Designing a minibinder for the ZU5 domain of human SH3 domain-binding protein 4

Target sequence: TNIVCKLDSSGGAVQLPDTSISIHVPEGHVAPGETQQISMKALLDPPLELNSDRSCSISPVLEVKLSNLEVKTSIILEMKVSAEIKNDLFSKSTVGLQCLRSDSKEGPYVSVPLNCSCGDTVQAQLHNLEPCMYVAVV

Starting binder: DDDAAMAAELPKILKELKKEDSDDEDAQLALVLIQVFFYWRKNSKGLRRFRRNIYRRIMRILRRYLRRRN

Backbone model:
């Protein structure tokens, strides 16, 4: 499952087909007259590193590539989850939600800041979207 | 076929785990992963292999929990 999309300075949203995974690109992320090409691909077999005794992946691993790395704004990766999952994570406090990134499929995977939006969705907002792998874990 | 069998089995396990209301970390993780399985099943048509991988992790965690409990 993958998608390749071209955007201009007006930005837009890129959704991985048949999933609830999307990237939201604000207006002005590239200069007027410049373009951005975004590629997303879901890797269905996560590396064993993500299956530790204290964490499990809860999303596919996303390979994200950008053709223009001189971005001027933050870009938002959104993976929606039900409100029930979000409430369980906060109510028990023994299970946390993280977003991890890596420069390669094999790792190493490191934590990145997570921004949870309101309602029945959880968004991972990413401040550094170099071409890399992203995954949500608990 | 596999997906439908998993979708039929997991709600029974979820109900039992919620009824127990255990503070065990494995029981809590299994609860979360069962809900993750159904979230992606409802919200994605194309991630069957990912869901099967989630199911396998649920079973491994549950077996570990049940062995430790008894």
């Amino acid at each position: 499952t993958n998608i390749v999309c071209k955007l201009d300075s007006s930005g837009g949203a890129v959704q991985l087909p048949d999933t609830s995974i999307s990237i939201h690109v604000p207006e002005g992320h590239v200069a007027p007259g410049e373009t951005q090409q975004i590629s997303m691909k879901a890797l269905l077999d996560p590396p064993l590193e993500l299956n530790s005794d204290r964490s499990c992946s809860i999303s596919p691993v996303l390979e994200v590539k950008l053709s223009n790395l001189e971005v001027k704004t933050s870009i938002i990766l959104e993976m929606k989850v039900s409100a029930e999952i979000k409430n369980d994570l906060f109510s028990k406090s023994t299970v946390g939600l993280q977003c991890l990134r890596s420069d390669s499929k094999e790792g190493p995977y490191v934590s990145v800041p997570l921004n949870c939006s309101c309602g029945d969705t959880v968004q991972a907002q990413l401040h550094n979207l170099e071409p890399c792998m992203y995954v949500a874990v608990v | 076929d596999d997906d439908a069998a998993m979708a039929a089995e997991l709600p029974k396990i979820l109900k039992e785990l919620k009824k127990e209301d255990s503070d065990d970390e494995d029981a809590q993780l299994a609860l979360v992963l069962i809900q993750v399985f159904f979230y992606w099943r409802k919200n994605s048509k194309g991630l069957r292999r990912f869901r099967r991988n989630i199911y396998r992790r649920i079973m491994r965690i549950l077996r570990r929990y049940l062995r430790r409990r008894n």

All structures and effects here are computed rather than measured, and real binding may differ.

What does Q35H+S44H do, given that binder Q35 rests on target E84 and I85, and binder S44 hydrogen-bonds to the target's D18 backbone? Predicted binding is essentially unchanged, so the starting binder remains the parent sequence, on which variants are built. The histidines bond to target D88 and T1, perhaps offsetting packing lost by binder Y39.

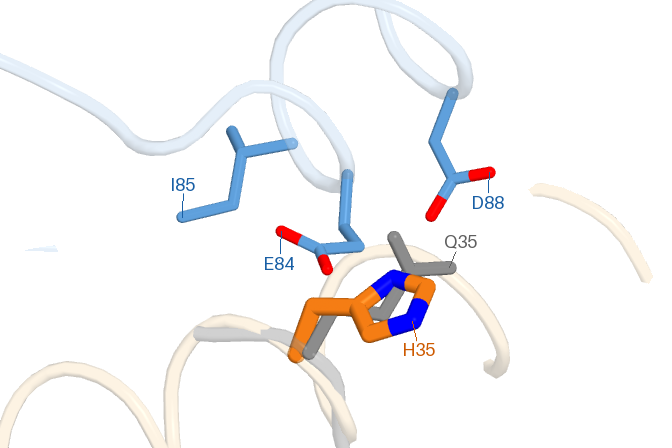
Q35H, with the old side chain gray, the new one orange, and target E84, I85 and D88 blue. Throughout, dashed lines are the polar contacts of just the one model drawn; the text follows the consensus of the predictions, so the two can differ.

In binder helix 3, F50 lies against target I58, S59 and P60, while N53 grazes target L44 and P46. How does F50Y+N53L fare? It is computed to be about neutral and is not kept. The tyrosine bonds to the target's S57–S59 backbone and the leucine meets target P46, but the new bonds may only repay the cost of displacing water.

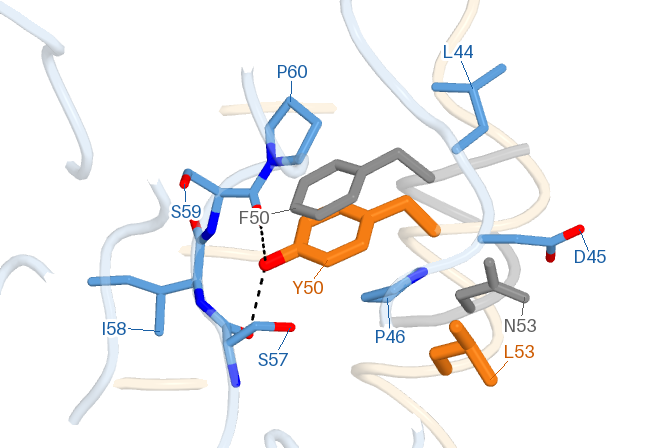
F50Y+N53L beside target P46 and S57–P60.

Binder V32 touches target L89, and binder R49 contacts target L44 and forms a salt bridge with D45. What follows from V32F+R49L? Predicted binding hardly moves, and the parent sequence stays. The binder shifts as the phenylalanine reaches target I58, I85 and F90, a hydrophobic gain possibly cancelled by the lost salt bridge.

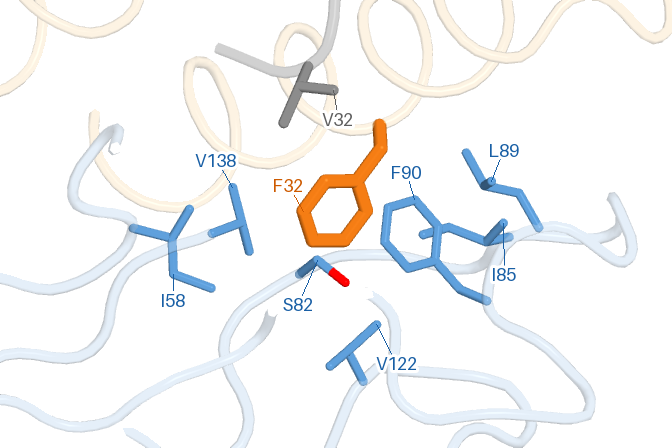
V32F among target I58, I85, L89 and F90.

What about W40F+R57Y? Binder W40 contacts target I21, S59 and P60 and bonds to the I58 backbone, while binder R57 touches target C56. The variant is predicted to bind about as tightly and is set aside. The phenylalanine meets only target M79, a loss the tyrosine may balance against target D53, S55 and C56.

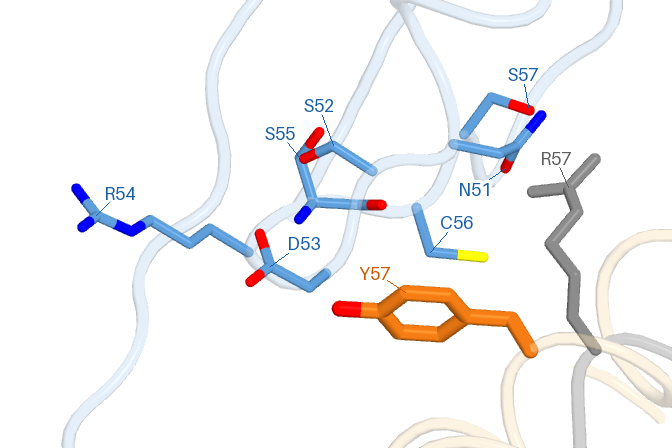
R57Y near target D53, S55 and C56.

Binder V36 touches target I58, binder Y39 bonds to target S20 and lies along K80–S82, and binder F50 covers target I58–P60. What does V36T+Y39P+F50Y do? It is predicted to destabilize the complex and is dropped. The binder cannot be placed reliably. Proline, lacking a backbone NH, plausibly disrupts helix 2, though its effect is not isolated.

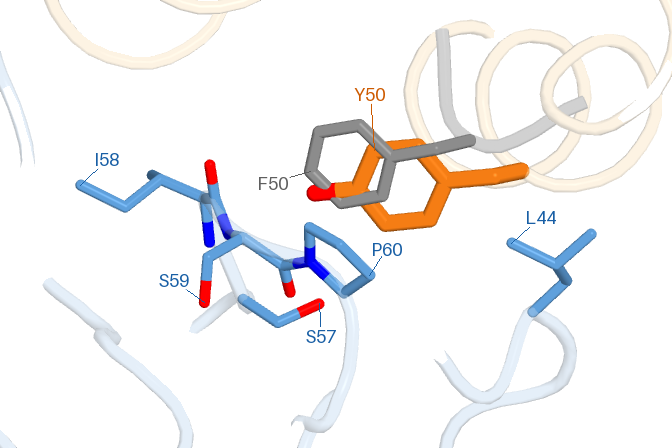
The F50Y site beside target I58, S59 and P60.

How does Y39F+F50H affect those same aromatic contacts with target K80–S82 and I58–P60? Predicted binding is much the same, leaving the parent sequence in place. The phenylalanine keeps the packing without the hydrogen bonds, suggesting the hydroxyl is dispensable, and the histidine bonds to the target's I58 backbone.

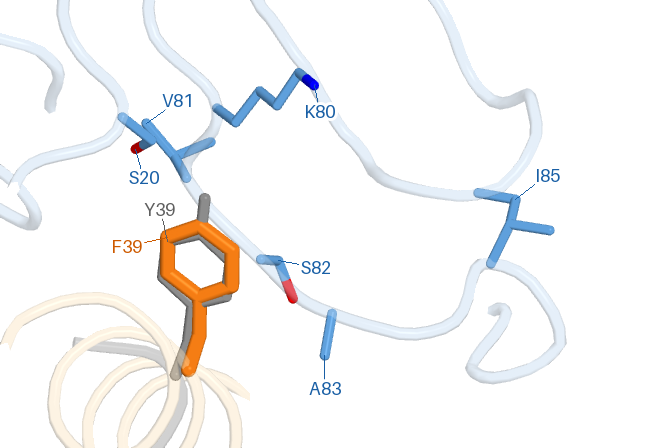
Y39F with target S20 and K80–A83.

Binder L33 touches target C56, while binder W40 and F50 share target I58–P60. What comes of L33I+W40T+F50N? The computed effect is roughly nil, and the variant is not retained. The isoleucine makes no lasting contact, the threonine meets target I58, and the asparagine bonds to target N51 and S57. The binder repositions, which may compensate for the missing rings.

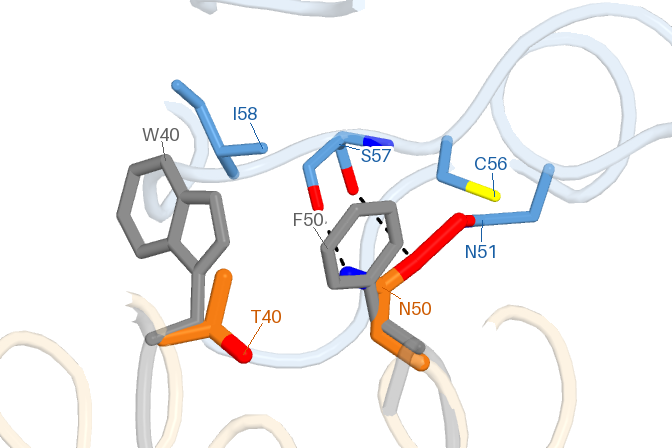
W40T+F50N near target N51, S57 and I58, with the old binder overlaid on the new pose.

Binder Q28 only brushes target K92, T94 and V95, as binder R64 does target D53. Does Q28E+R64N matter? Predicted binding stays level, so neither replacement is kept. The glutamate forms a salt bridge with target K92 and the asparagine has no stable partner. Surrounding water may blunt the charge pair's value.

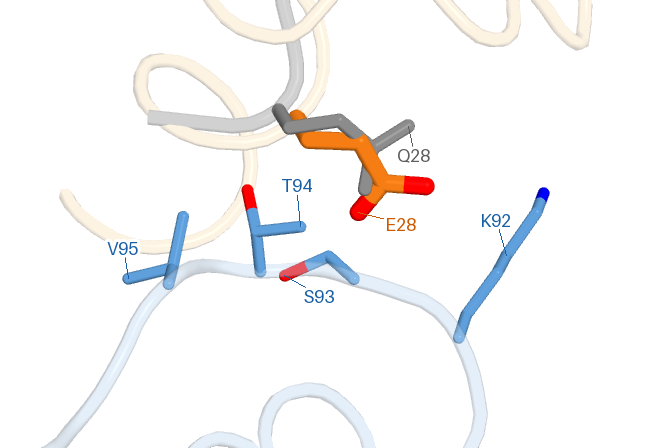
Q28E beside target K92–V95.

What happens with Y39D+F50M, which removes the binder rings lying on target K80–S82 and I58–P60? This variant is predicted to bind more tightly and becomes the parent sequence. The aspartate bonds to the target's S82 backbone, and the flexible methionine fits against target L44, S59 and P60. Binder W40 loses some packing, but salt bridges appear with target R54 and K92, so the benefit may reflect a wider resettling.

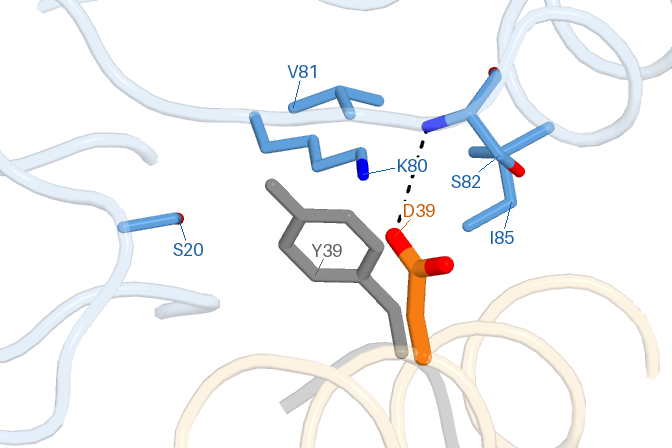
Y39D with target S20, K80, S82 and I85.

Binder Q35 now contacts target E84, I85 and D88, while binder loop residues S44 and K45 hold target D18–S20. How does Q35Y+S44E+K45P compare? Predicted binding is improved, and all three replacements carry forward. The tyrosine lies on target E84 and I85, the glutamate bonds to both side chain and backbone of target S20, and the proline rests on target D18. Added hydrogen bonding and a stiffer loop may both contribute.

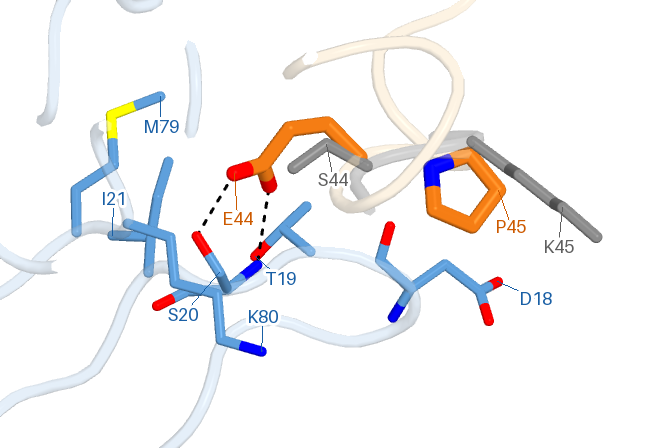
S44E+K45P against target D18–S20 and M79.

In binder helix 2, L29 touches target R54, V36 touches target I58, and F37 has no consistent target partner. What does L29M+V36T+F37Y bring? It is computed to be slightly favorable and becomes the parent sequence. The methionine extends to target S55, the threonine keeps target I58, and the tyrosine stays uninvolved. The small gain may come from extra packing, including binder Y35 on target F90.

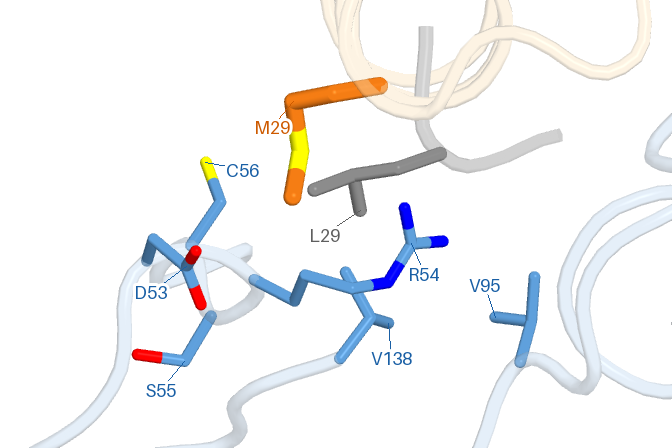
L29M near target R54, S55 and C56.

Binder V32 sits against target F90 and V138, while binder D39 and E44 bond to target S82 and S20, respectively. What is the effect of V32I+D39S+E44Y? Predicted binding is sharply reduced, and the variant is discarded. All three new residues touch the target, but the bonds to its S82 and S20 disappear from these positions, and added bulk apparently cannot make up for them.

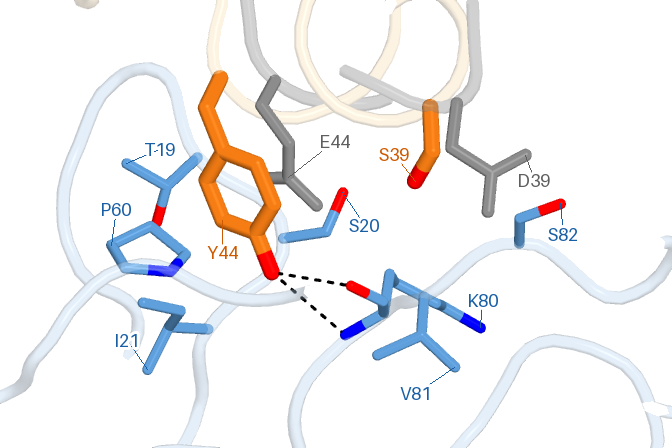
D39S+E44Y with target S20, P60, K80 and S82.

How does W40Q+M50Y fare, when binder W40 rests on target I58 and bonds to its backbone, and binder M50 contacts target L44, S59 and P60? It is predicted to destabilize the complex greatly and is rejected. No dependable arrangement emerges, so contacts cannot explain why. Both positions tolerate replacement in the starting binder, suggesting the present fit is less forgiving.

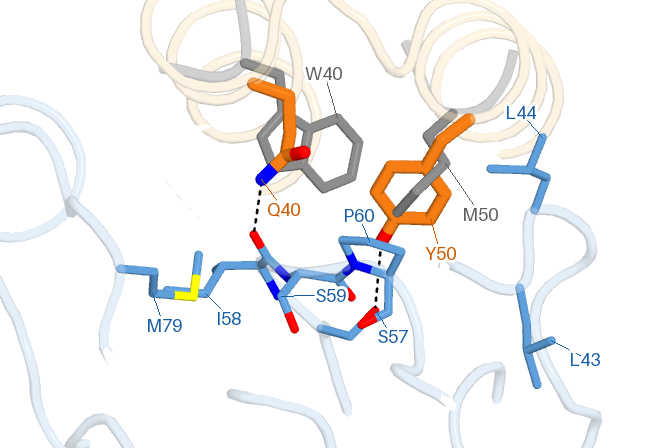
The W40Q+M50Y sites near target L44, I58–P60 and M79.

Binder E25 skims target R54, binder W40 holds target I58, and binder P45 touches target D18. What results from E25W+W40H+P45Y? The variant is predicted to bind far more weakly, so the parent sequence stands. The new tryptophan reaches target D53, R54 and T94, the histidine keeps the backbone bond without the packing, and the tyrosine finds no steady partner. These losses, with lost packing on target F90, probably outweigh the gains.

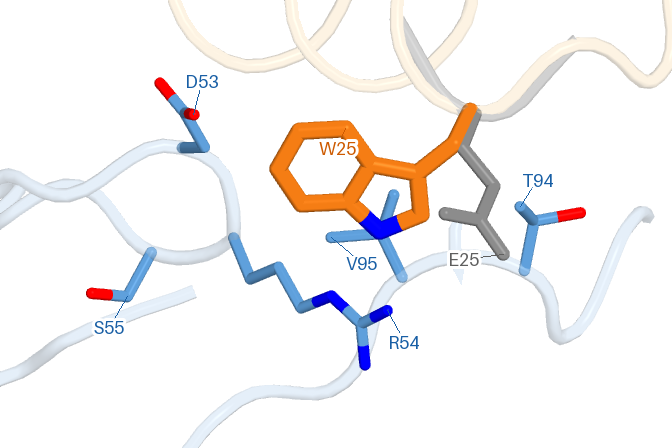
E25W near target D53, R54 and T94, with the old binder overlaid on the new pose.

Binder D21 forms a salt bridge with target K92, binder M29 lies on target R54 and S55, and binder P45 meets target D18. What does D21W+M29W+P45N do? It is computed to be strongly unfavorable and is not adopted. The binder's placement is uncertain, so lost charge pairing, crowding and a looser loop are only possible explanations.

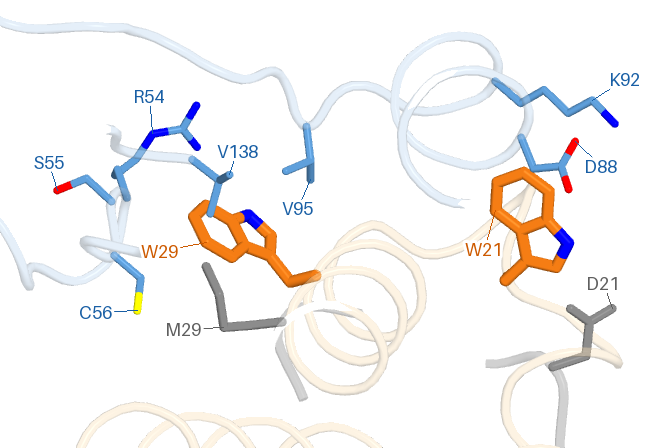
The D21W+M29W sites with target R54, S55 and K92.

The best design overall carries L29M+Q35Y+V36T+F37Y+Y39D+S44E+K45P+F50M. It is predicted to bind far more tightly than the starting binder, with moderate confidence in the modelled interface.

Final sequence: DDDAAMAAELPKILKELKKEDSDDEDAQMALVLIYTYFDWRKNEPGLRRMRRNIYRRIMRILRRYLRRRN

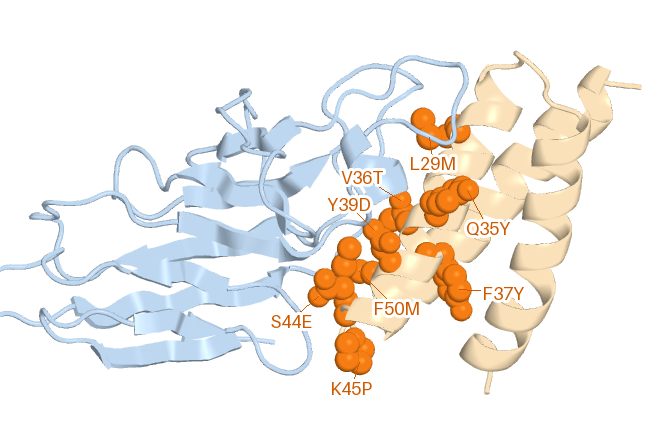
The final complex, with the target pale blue, the binder pale orange and replaced side chains as orange spheres.

The predictions favor a binder whose helix 2 lays hydrophobic and aromatic side chains (L31, V32, L33, Y35) over target C56, I85, F90 and V138, with binder T36 and W40 on target I58. They favor acidic residues at binder 39 and 44 to hydrogen-bond with target S82 and S20, and at 21 and 23 to pair with target K92. Proline suits binder 45 beside target D18, and flexible methionines suit 29 and 50, against target R54 and P60.

They disfavor variants that put proline at binder 39 or, in the final design, give up W40, P45 or the acidic contacts, even where a large aromatic adds packing. Because the replacements come in groups, each single-position preference remains an inference.